Q: How does this minibinder sit on its target, the RGS domain of human rhodopsin kinase GRK1?

Target: FESVCLEQPIGKKLFQQFLQSAEKHLPALELWKDIEDYDTADNDLQPQKAQTILAQYLDPQAKLFCSFLDEGIVAKFKEGPVEIQDGLFQPLLQATLAHLGQAPFQEYLGSLYFLRFL

Starting design: PTEAELRAEMERKRQQAEAVQRRRAANGGGDPADQAELVRLYAEMFFITLDIAKVSPEAQRRIDEILQ

Here is the predicted structure of the unmutated complex.
Amino acid sequence: FESVCLEQPIGKKLFQQFLQSAEKHLPALELWKDIEDYDTADNDLQPQKAQTILAQYLDPQAKLFCSFLDEGIVAKFKEGPVEIQDGLFQPLLQATLAHLGQAPFQEYLGSLYFLRFL
Amino acid sequence: PTEAELRAEMERKRQQAEAVQRRRAANGGGDPADQAELVRLYAEMFFITLDIAKVSPEAQRRIDEILQ
């Protein structure tokens, strides 16, 4: 999973195109993109981006709620004020990528996005 | 390696993947080792495709088009 979809730019782009095509994968895809966006953002923009991540992906009432995330991980972000820093969401990113590397990756390997590339 | 050698290796990997798929059909598809072997074979085929692009202008153009 890591070498094909994360480390190779063409592989990452193809995998994300696959995820974009399926509504059930959109929460994980958008969370992945927003966490990367947070880690590359200016310090002035990180508080706003962090609030967006908390509101869009961790609230069970949100349209893009990421139900695949472990409650223990999510609870740490809800227990109190979050300290804005680089890597704040790395545990969340790792959980998202672990999820994507299971059933979504298996679906991808059987998809036209992957097989046509071969 | 030449493009011909890379495409021959690709064909061998494809045949191996087909053999695993037939074994899974015969065994009802429950063996985690067969799934892991398929994933490994598909990953190897992905990297052979990248290696072909290093020596084939047509294959490199396909990759460049996707990356746009």
């Amino acid at each position: 999973f890591e070498s094909v979809c994360l480390e190779q730019p063409i592989g990452k782009k193809l995998f994300q195109q696959f995820l974009q095509s399926a509504e059930k994968h959109l929460p994980a895809l958008e969370l992945w993109k927003d966490i990367e966006d947070y880690d590359t953002a200016d310090n002035d923009l990180q508080p706003q981006k962090a609030q967006t991540i908390l509101a869009q992906y961790l609230d069970p009432q949100a349209k893009l709620f990421c139900s695949f995330l472990d409650e223990g991980i999510v609870a740490k972000f809800k227990e109190g004020p979050v300290e804005i820093q680089d890597g704040l969401f790395q545990p969340l990113l790792q959980a998202t990528l672990a999820h994507l590397g299971q059933a979504p990756f298996q679906e991808y390997l059987g998809s036209l996005y992957f097989l046509r590339f071969l | 390696p030449t493009e011909a050698e890379l495409r021959a290796e690709m064909e061998r990997k494809r045949q191996q993947a087909e053999a695993v798929q037939r074994r899974r059909a015969a065994n009802g598809g429950g063996d985690p080792a067969d799934q892991a072997e398929l994933v490994r074979l598909y990953a190897e085929m992905f990297f052979i495709t990248l290696d072909i692009a290093k020596v084939s202008p047509e294959a490199q153009r396909r990759i460049d088009e996707i990356l746009q």

A: It docks through helices 2 and 3. On binder helix 2, F46 nestles among target V4, Q8, G11, F114 and F117, while on helix 3, I63, I66 and L67 cover target I10. All structures and outcomes here are computed, not measured, and may be mistaken. Residues are the binder's unless marked as the target's.

Q: So if I introduce T49→M/I66→F, does binding go down?

A: Yes, predicted binding drops. T49 and I66 both lean on target F117, and the mutant has no reliable pose. The larger side chains may crowd that patch.

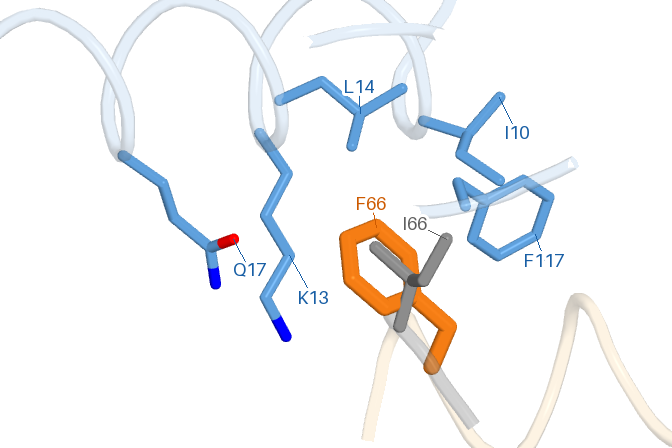
I66→F near target I10, L14 and F117, with the old side chain gray, the new orange and target residues blue. Each close-up shows one of several predicted models, with close polar atoms joined by dashes; some don't hold up in repeat predictions, and the text doesn't count them.

Q: If we introduce I63→L/Q68→Y, should we expect improvement?

A: No, expect a decline. L63 still touches target I10 and F117, but terminal residue 68 loses its backbone hydrogen bond to target K13. I66 also leaves target I10 and L14, suggesting helix 3 seats less well.

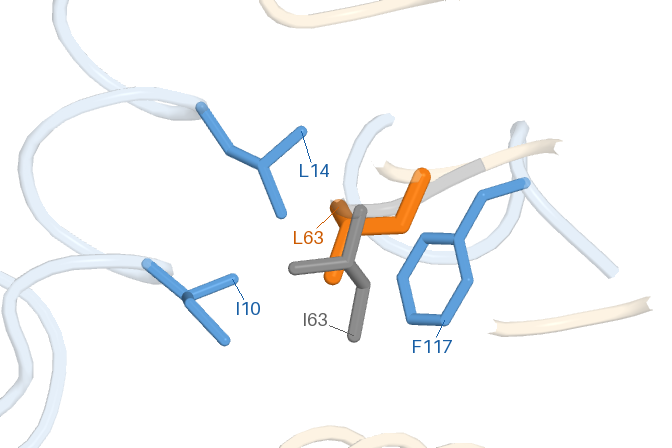
I63→L near target I10, L14 and F117, with the old binder overlaid on the new pose.

Q: Claim: A43→E/I48→V and the starting design bind about equally. True or false?

A: False; the mutant is predicted to bind far better and becomes the current lead. On helix 2, A43 only grazes target V4, whereas E43 rests against target V4 and F105 and hydrogen-bonds to the backbone of target F1. Position 48 makes no lasting contact, so glutamate's reach is the likelier cause, though it isn't isolated.

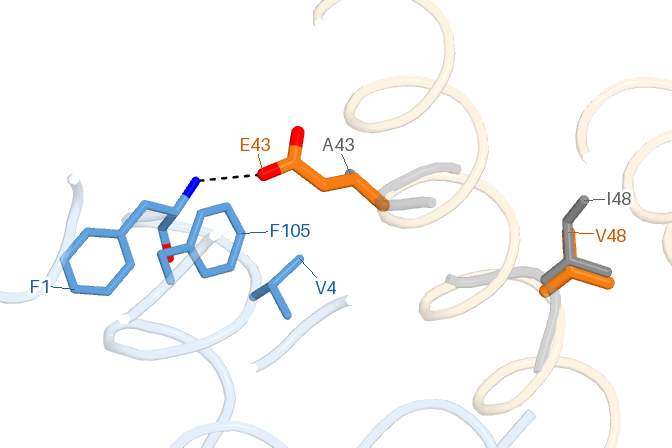
A43→E/I48→V with target F1, V4 and F105.

Q: Does binding go down with E43→K/I63→H?

A: No, it is predicted to hold steady, and the lead stays. K43 loses the bond to target F1 but lies against target F105 and L109, while H63 retains only target I10. New contacts, including M45 with target L112, may compensate.

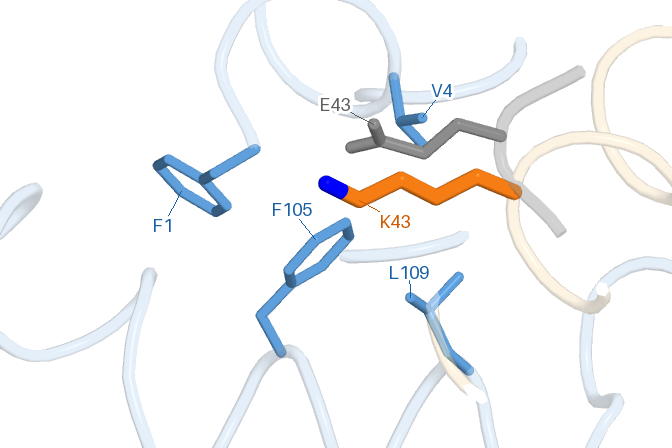
E43→K with target F1, V4, F105 and L109.

Q: Should we expect F46→Y/R62→F to improve the binder?

A: No, expect a steep decline, with no dependable pose. Phenylalanine cannot replace R62's hydrogen bonds to the target backbone around F117, and tyrosine's hydroxyl may not fit F46's snug site. Either could be responsible.

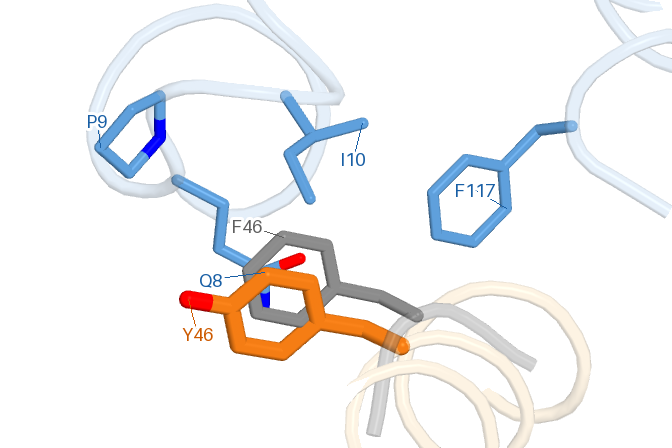
F46→Y near target Q8, P9, I10 and F117, with the old binder overlaid.

Q: Claim: M45→F/L67→Y and the current lead bind about equally. True?

A: False; modelled binding is far worse. M45 touches target L118, and L67 meets target I10, K13 and L14. Rigid rings may fit poorly there, but the mutant's placement is too uncertain to tell.

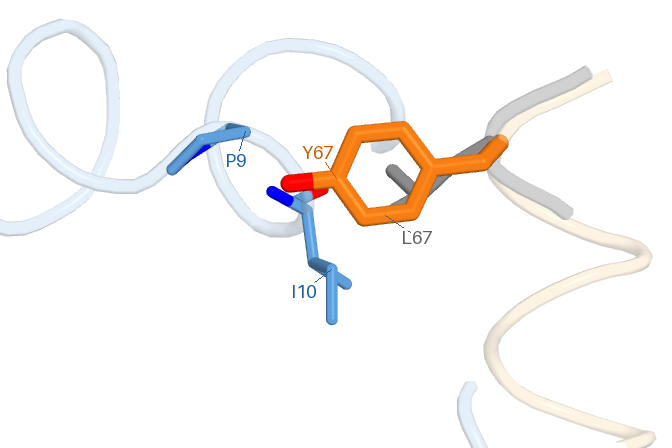
L67→Y near target P9 and I10, with the old binder overlaid.

Q: So if I introduce Q21→E/F47→H, does binding go down?

A: Yes, it drops sharply in the prediction. F47 on helix 2 covers target S3, V4 and Q8, whereas H47 merely brushes that glutamine. The pose shifts: E21 on helix 1 newly meets target G110 and L112, and E43 loses its grip.

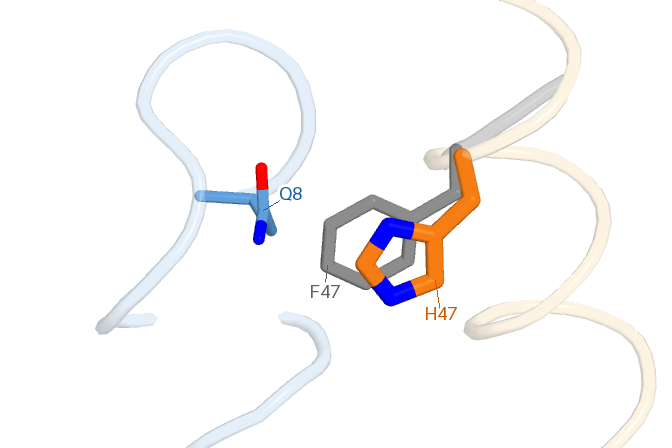
F47→H near target Q8, with the old binder overlaid.

Q: If we introduce R24→L/T49→S, should the binder improve?

A: Yes, improvement is expected, and both mutations carry forward. Position 24 on helix 1 stays off the target, and the smaller S49 touches target F117 as threonine does. The contacts don't explain the gain.

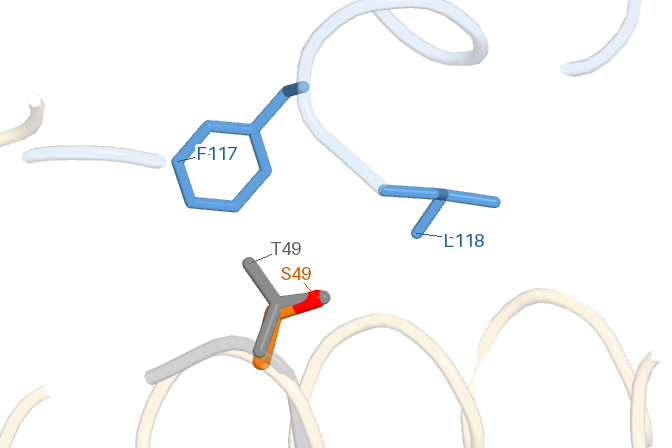
T49→S with target F117 and L118.

Q: True or false: G29→N/V39→E binds about as well as the current lead?

A: False; it is predicted to bind worse. Loop position 29 has no stable partner. On helix 2, E39 keeps valine's contact with target L109 and adds a hydrogen bond to target Q106. However, E43 trades target F1 and F105 for target S3, perhaps a poor exchange.

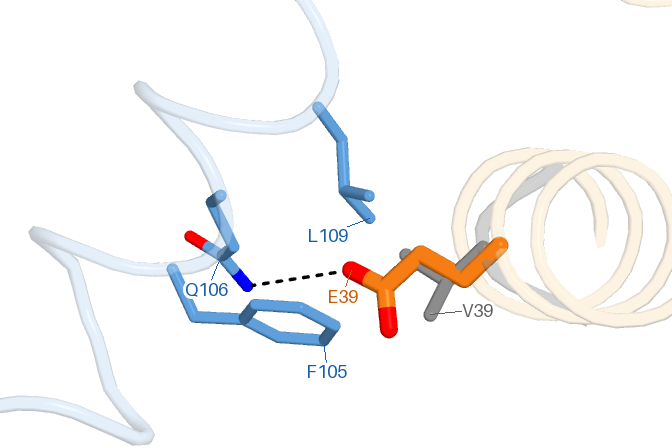
V39→E with target F105, Q106 and L109.

Q: Does binding fall if I introduce M45→Y/F47→S/R62→L?

A: Yes, computed binding falls steeply, and no trustworthy pose emerges. The mutations alter M45's fit against target L118, remove the ring covering target S3 and Q8, and delete the arginine that bonds to target F117. Their shares can't be separated.

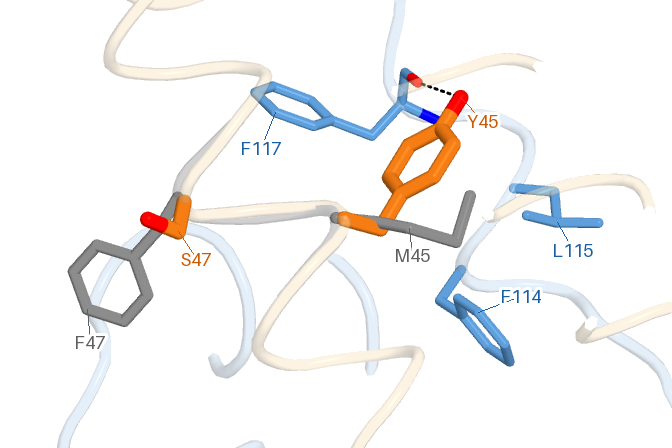
M45→Y/F47→S near target F114, L115 and F117, with the old binder overlaid.

Q: Should we expect improvement from T2→S/Y42→K/I63→N?

A: Yes, a slight one is expected, making this the current lead. On helix 2, K42 keeps tyrosine's packing against target L109 and F114, plausibly through its long carbon chain, and adds a hydrogen bond to that leucine's backbone. N63 retains target I10 and F117, and S2 stays clear. Elsewhere, M10 reaches target L118 and S49 bonds to the backbone of target F117.

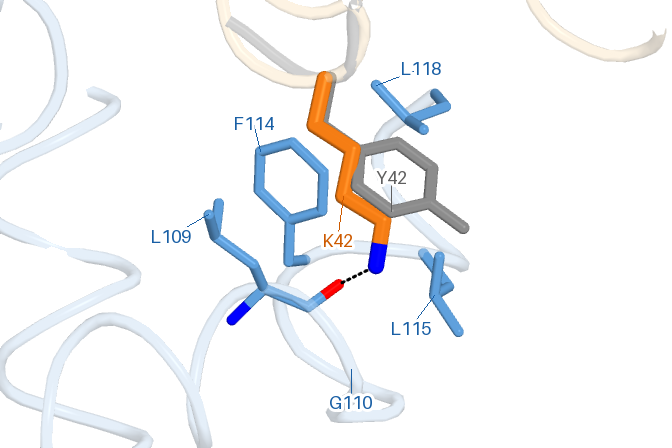
Y42→K with target L109, G110, F114, L115 and L118.

Q: Claim: V39→Y/F46→E and the current lead bind about equally. True or false?

A: False; predicted binding is far worse, with no settled pose. Glutamate puts a charge where F46 meets target V4, F114 and F117, which is probably costly. Tyrosine might also crowd target L109.

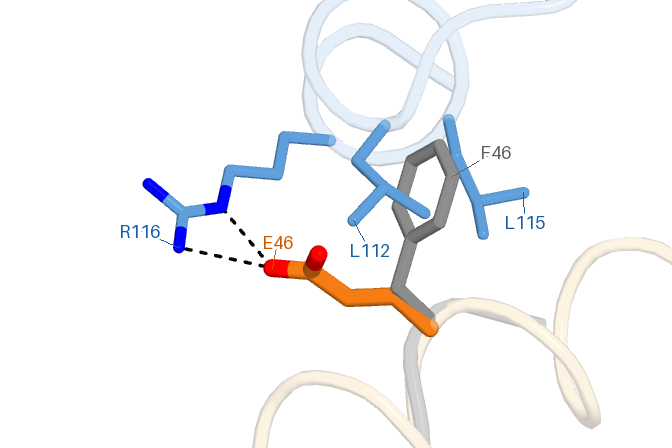
F46→E near target L112, L115 and R116, with the old binder overlaid.

Q: So with S49→N/Q60→R/N63→H, does binding go down?

A: Yes, it is predicted to drop. N49 and H63 preserve their predecessors' contacts, and R60 on helix 3 stays unengaged. But L50 and R62 lose interactions with target F117, possibly because the larger neighbours disturb them.

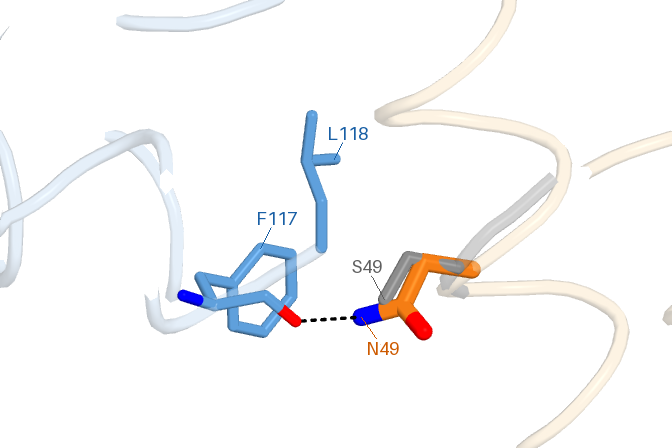
S49→N with target F117 and L118.

Q: If we introduce Q16→E/N27→A/A59→Q, should the binder improve?

A: No, expect no meaningful change, so the lead stands. The helix 1 positions, 16 and 27, remain off the target. Q59 on helix 3 skims target F117, while R62 and I66 lose contact with it at no evident cost.

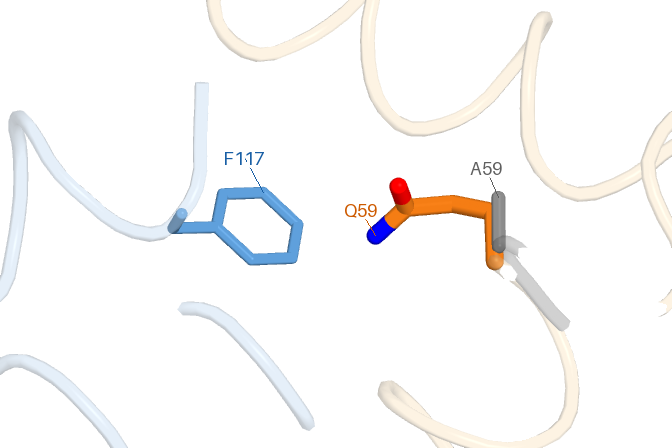
A59→Q with target F117.

Q: Claim: V39→E/K42→Y/N63→I roughly matches the current lead. True?

A: False; modelled binding is worse. E39 only grazes target L109, Y42 packs broadly but lacks lysine's hydrogen bond, and I63 keeps the same partners. As in the earlier E39 mutant, E43 loses its bond to target F1, which casts suspicion on E39.

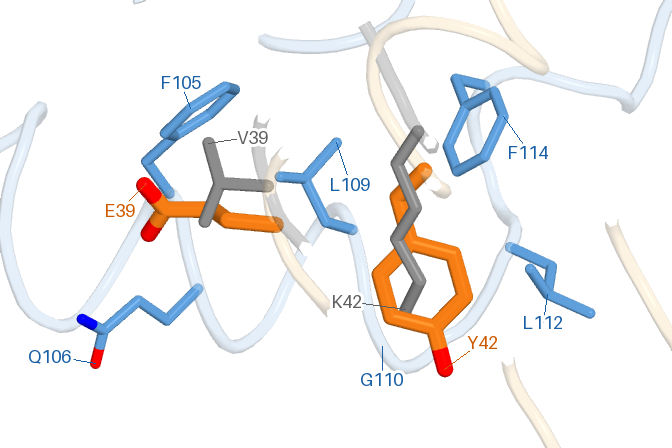
V39→E/K42→Y with target F105, Q106, L109, L112 and F114.

Q: If I introduce L24→R/K42→Y, does binding go down?

A: No, predicted binding holds steady, and the lead is unchanged. R24 makes no lasting contact. Y42 keeps target L109 and F114 without the backbone bond, a loss that Q35's regained hydrogen bond to target Q106 may offset.

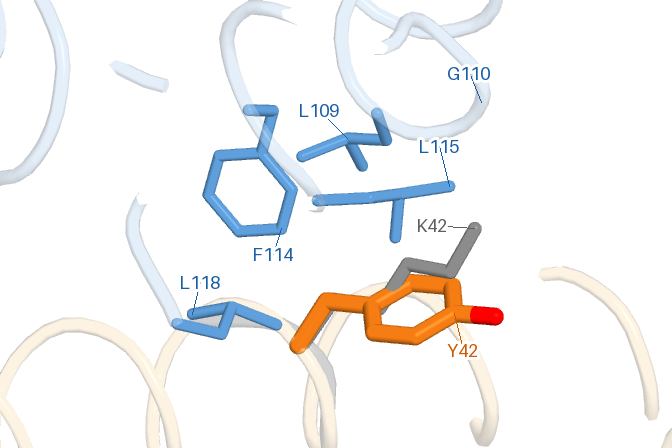
K42→Y with target L109, G110, F114, L115 and L118.

Q: Should we expect Q15→V/F47→H/S49→A to help?

A: No, expect about the same, and the lead stays. V15 on helix 1 is outside the interface. H47 leaves target Q8 but hydrogen-bonds to target S3, while A49 gives up the bond to target F117 and adds contact with target L118. Histidine at 47 thus seems tolerable in this setting.

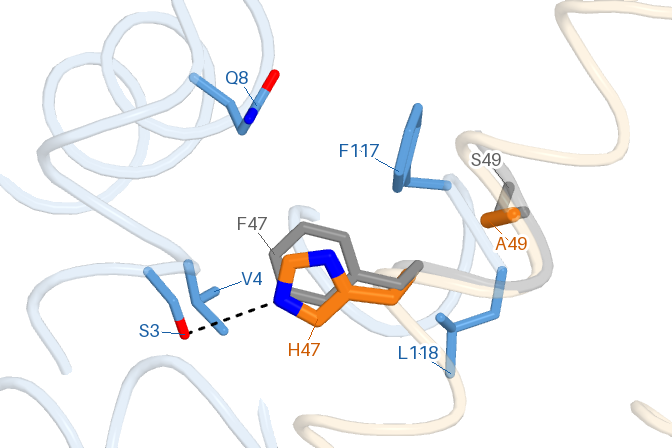
F47→H/S49→A with target S3, V4, Q8, F117 and L118.

Q: True or false: K42→L/S49→N and the current lead bind about equally?

A: False; the mutant is predicted to bind worse. L42 touches target L109 and F114, but its side chain cannot hydrogen-bond. N49 keeps serine's contacts, yet R62 again loses its bond to target F117, hinting that asparagine crowds this spot.

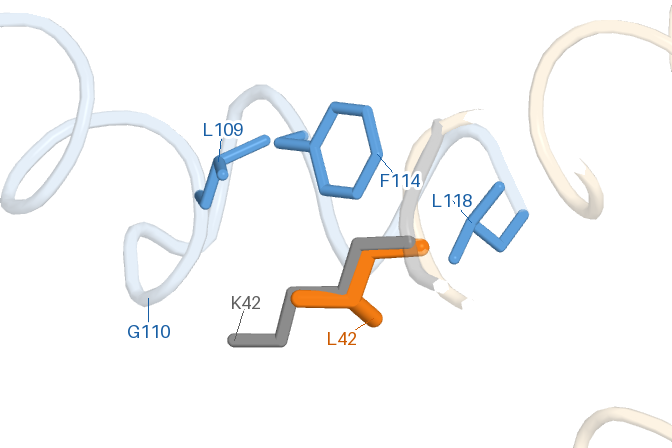
K42→L with target L109, G110, F114 and L118.

Q: Which design comes out best overall?

A: The one carrying T2→S/R24→L/Y42→K/A43→E/I48→V/T49→S/I63→N. It is predicted to bind far better than the start, with a confidently modelled interface.

Final design: PSEAELRAEMERKRQQAEAVQRRLAANGGGDPADQAELVRLKEEMFFVSLDIAKVSPEAQRRNDEILQ

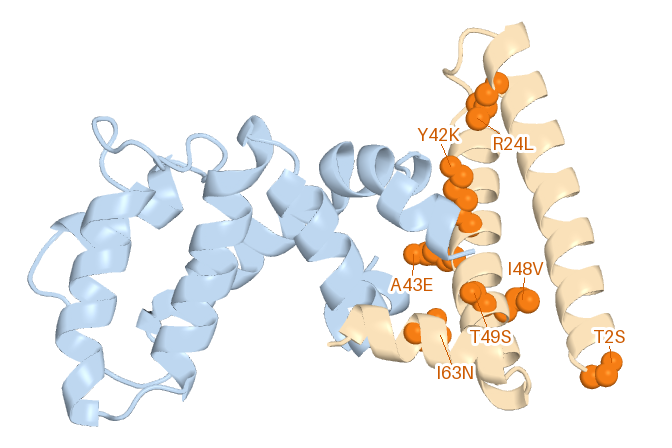
The final complex, with the target pale blue, the binder pale orange and mutated side chains as orange spheres.

Q: What does this target want from a binder?

A: The predictions favor phenylalanine at 46, between target V4, F114 and F117, supported by hydrophobic V39, M45, L50, I66 and L67 and a ring at 47. Around that core they favor side chains that hydrogen-bond to the target's backbone: E43 to target F1, K42 to target L109, and S49 and R62 to target F117. There is some latitude, since lysine at 43, tyrosine at 42 and alanine at 49 each appear in a mutant that holds steady.

They disfavor replacing F46 or R62, glutamate at 39, larger residues at 49, and aromatic rings at 45, 66 or 67. Because every mutant combines mutations, each of these preferences remains an inference.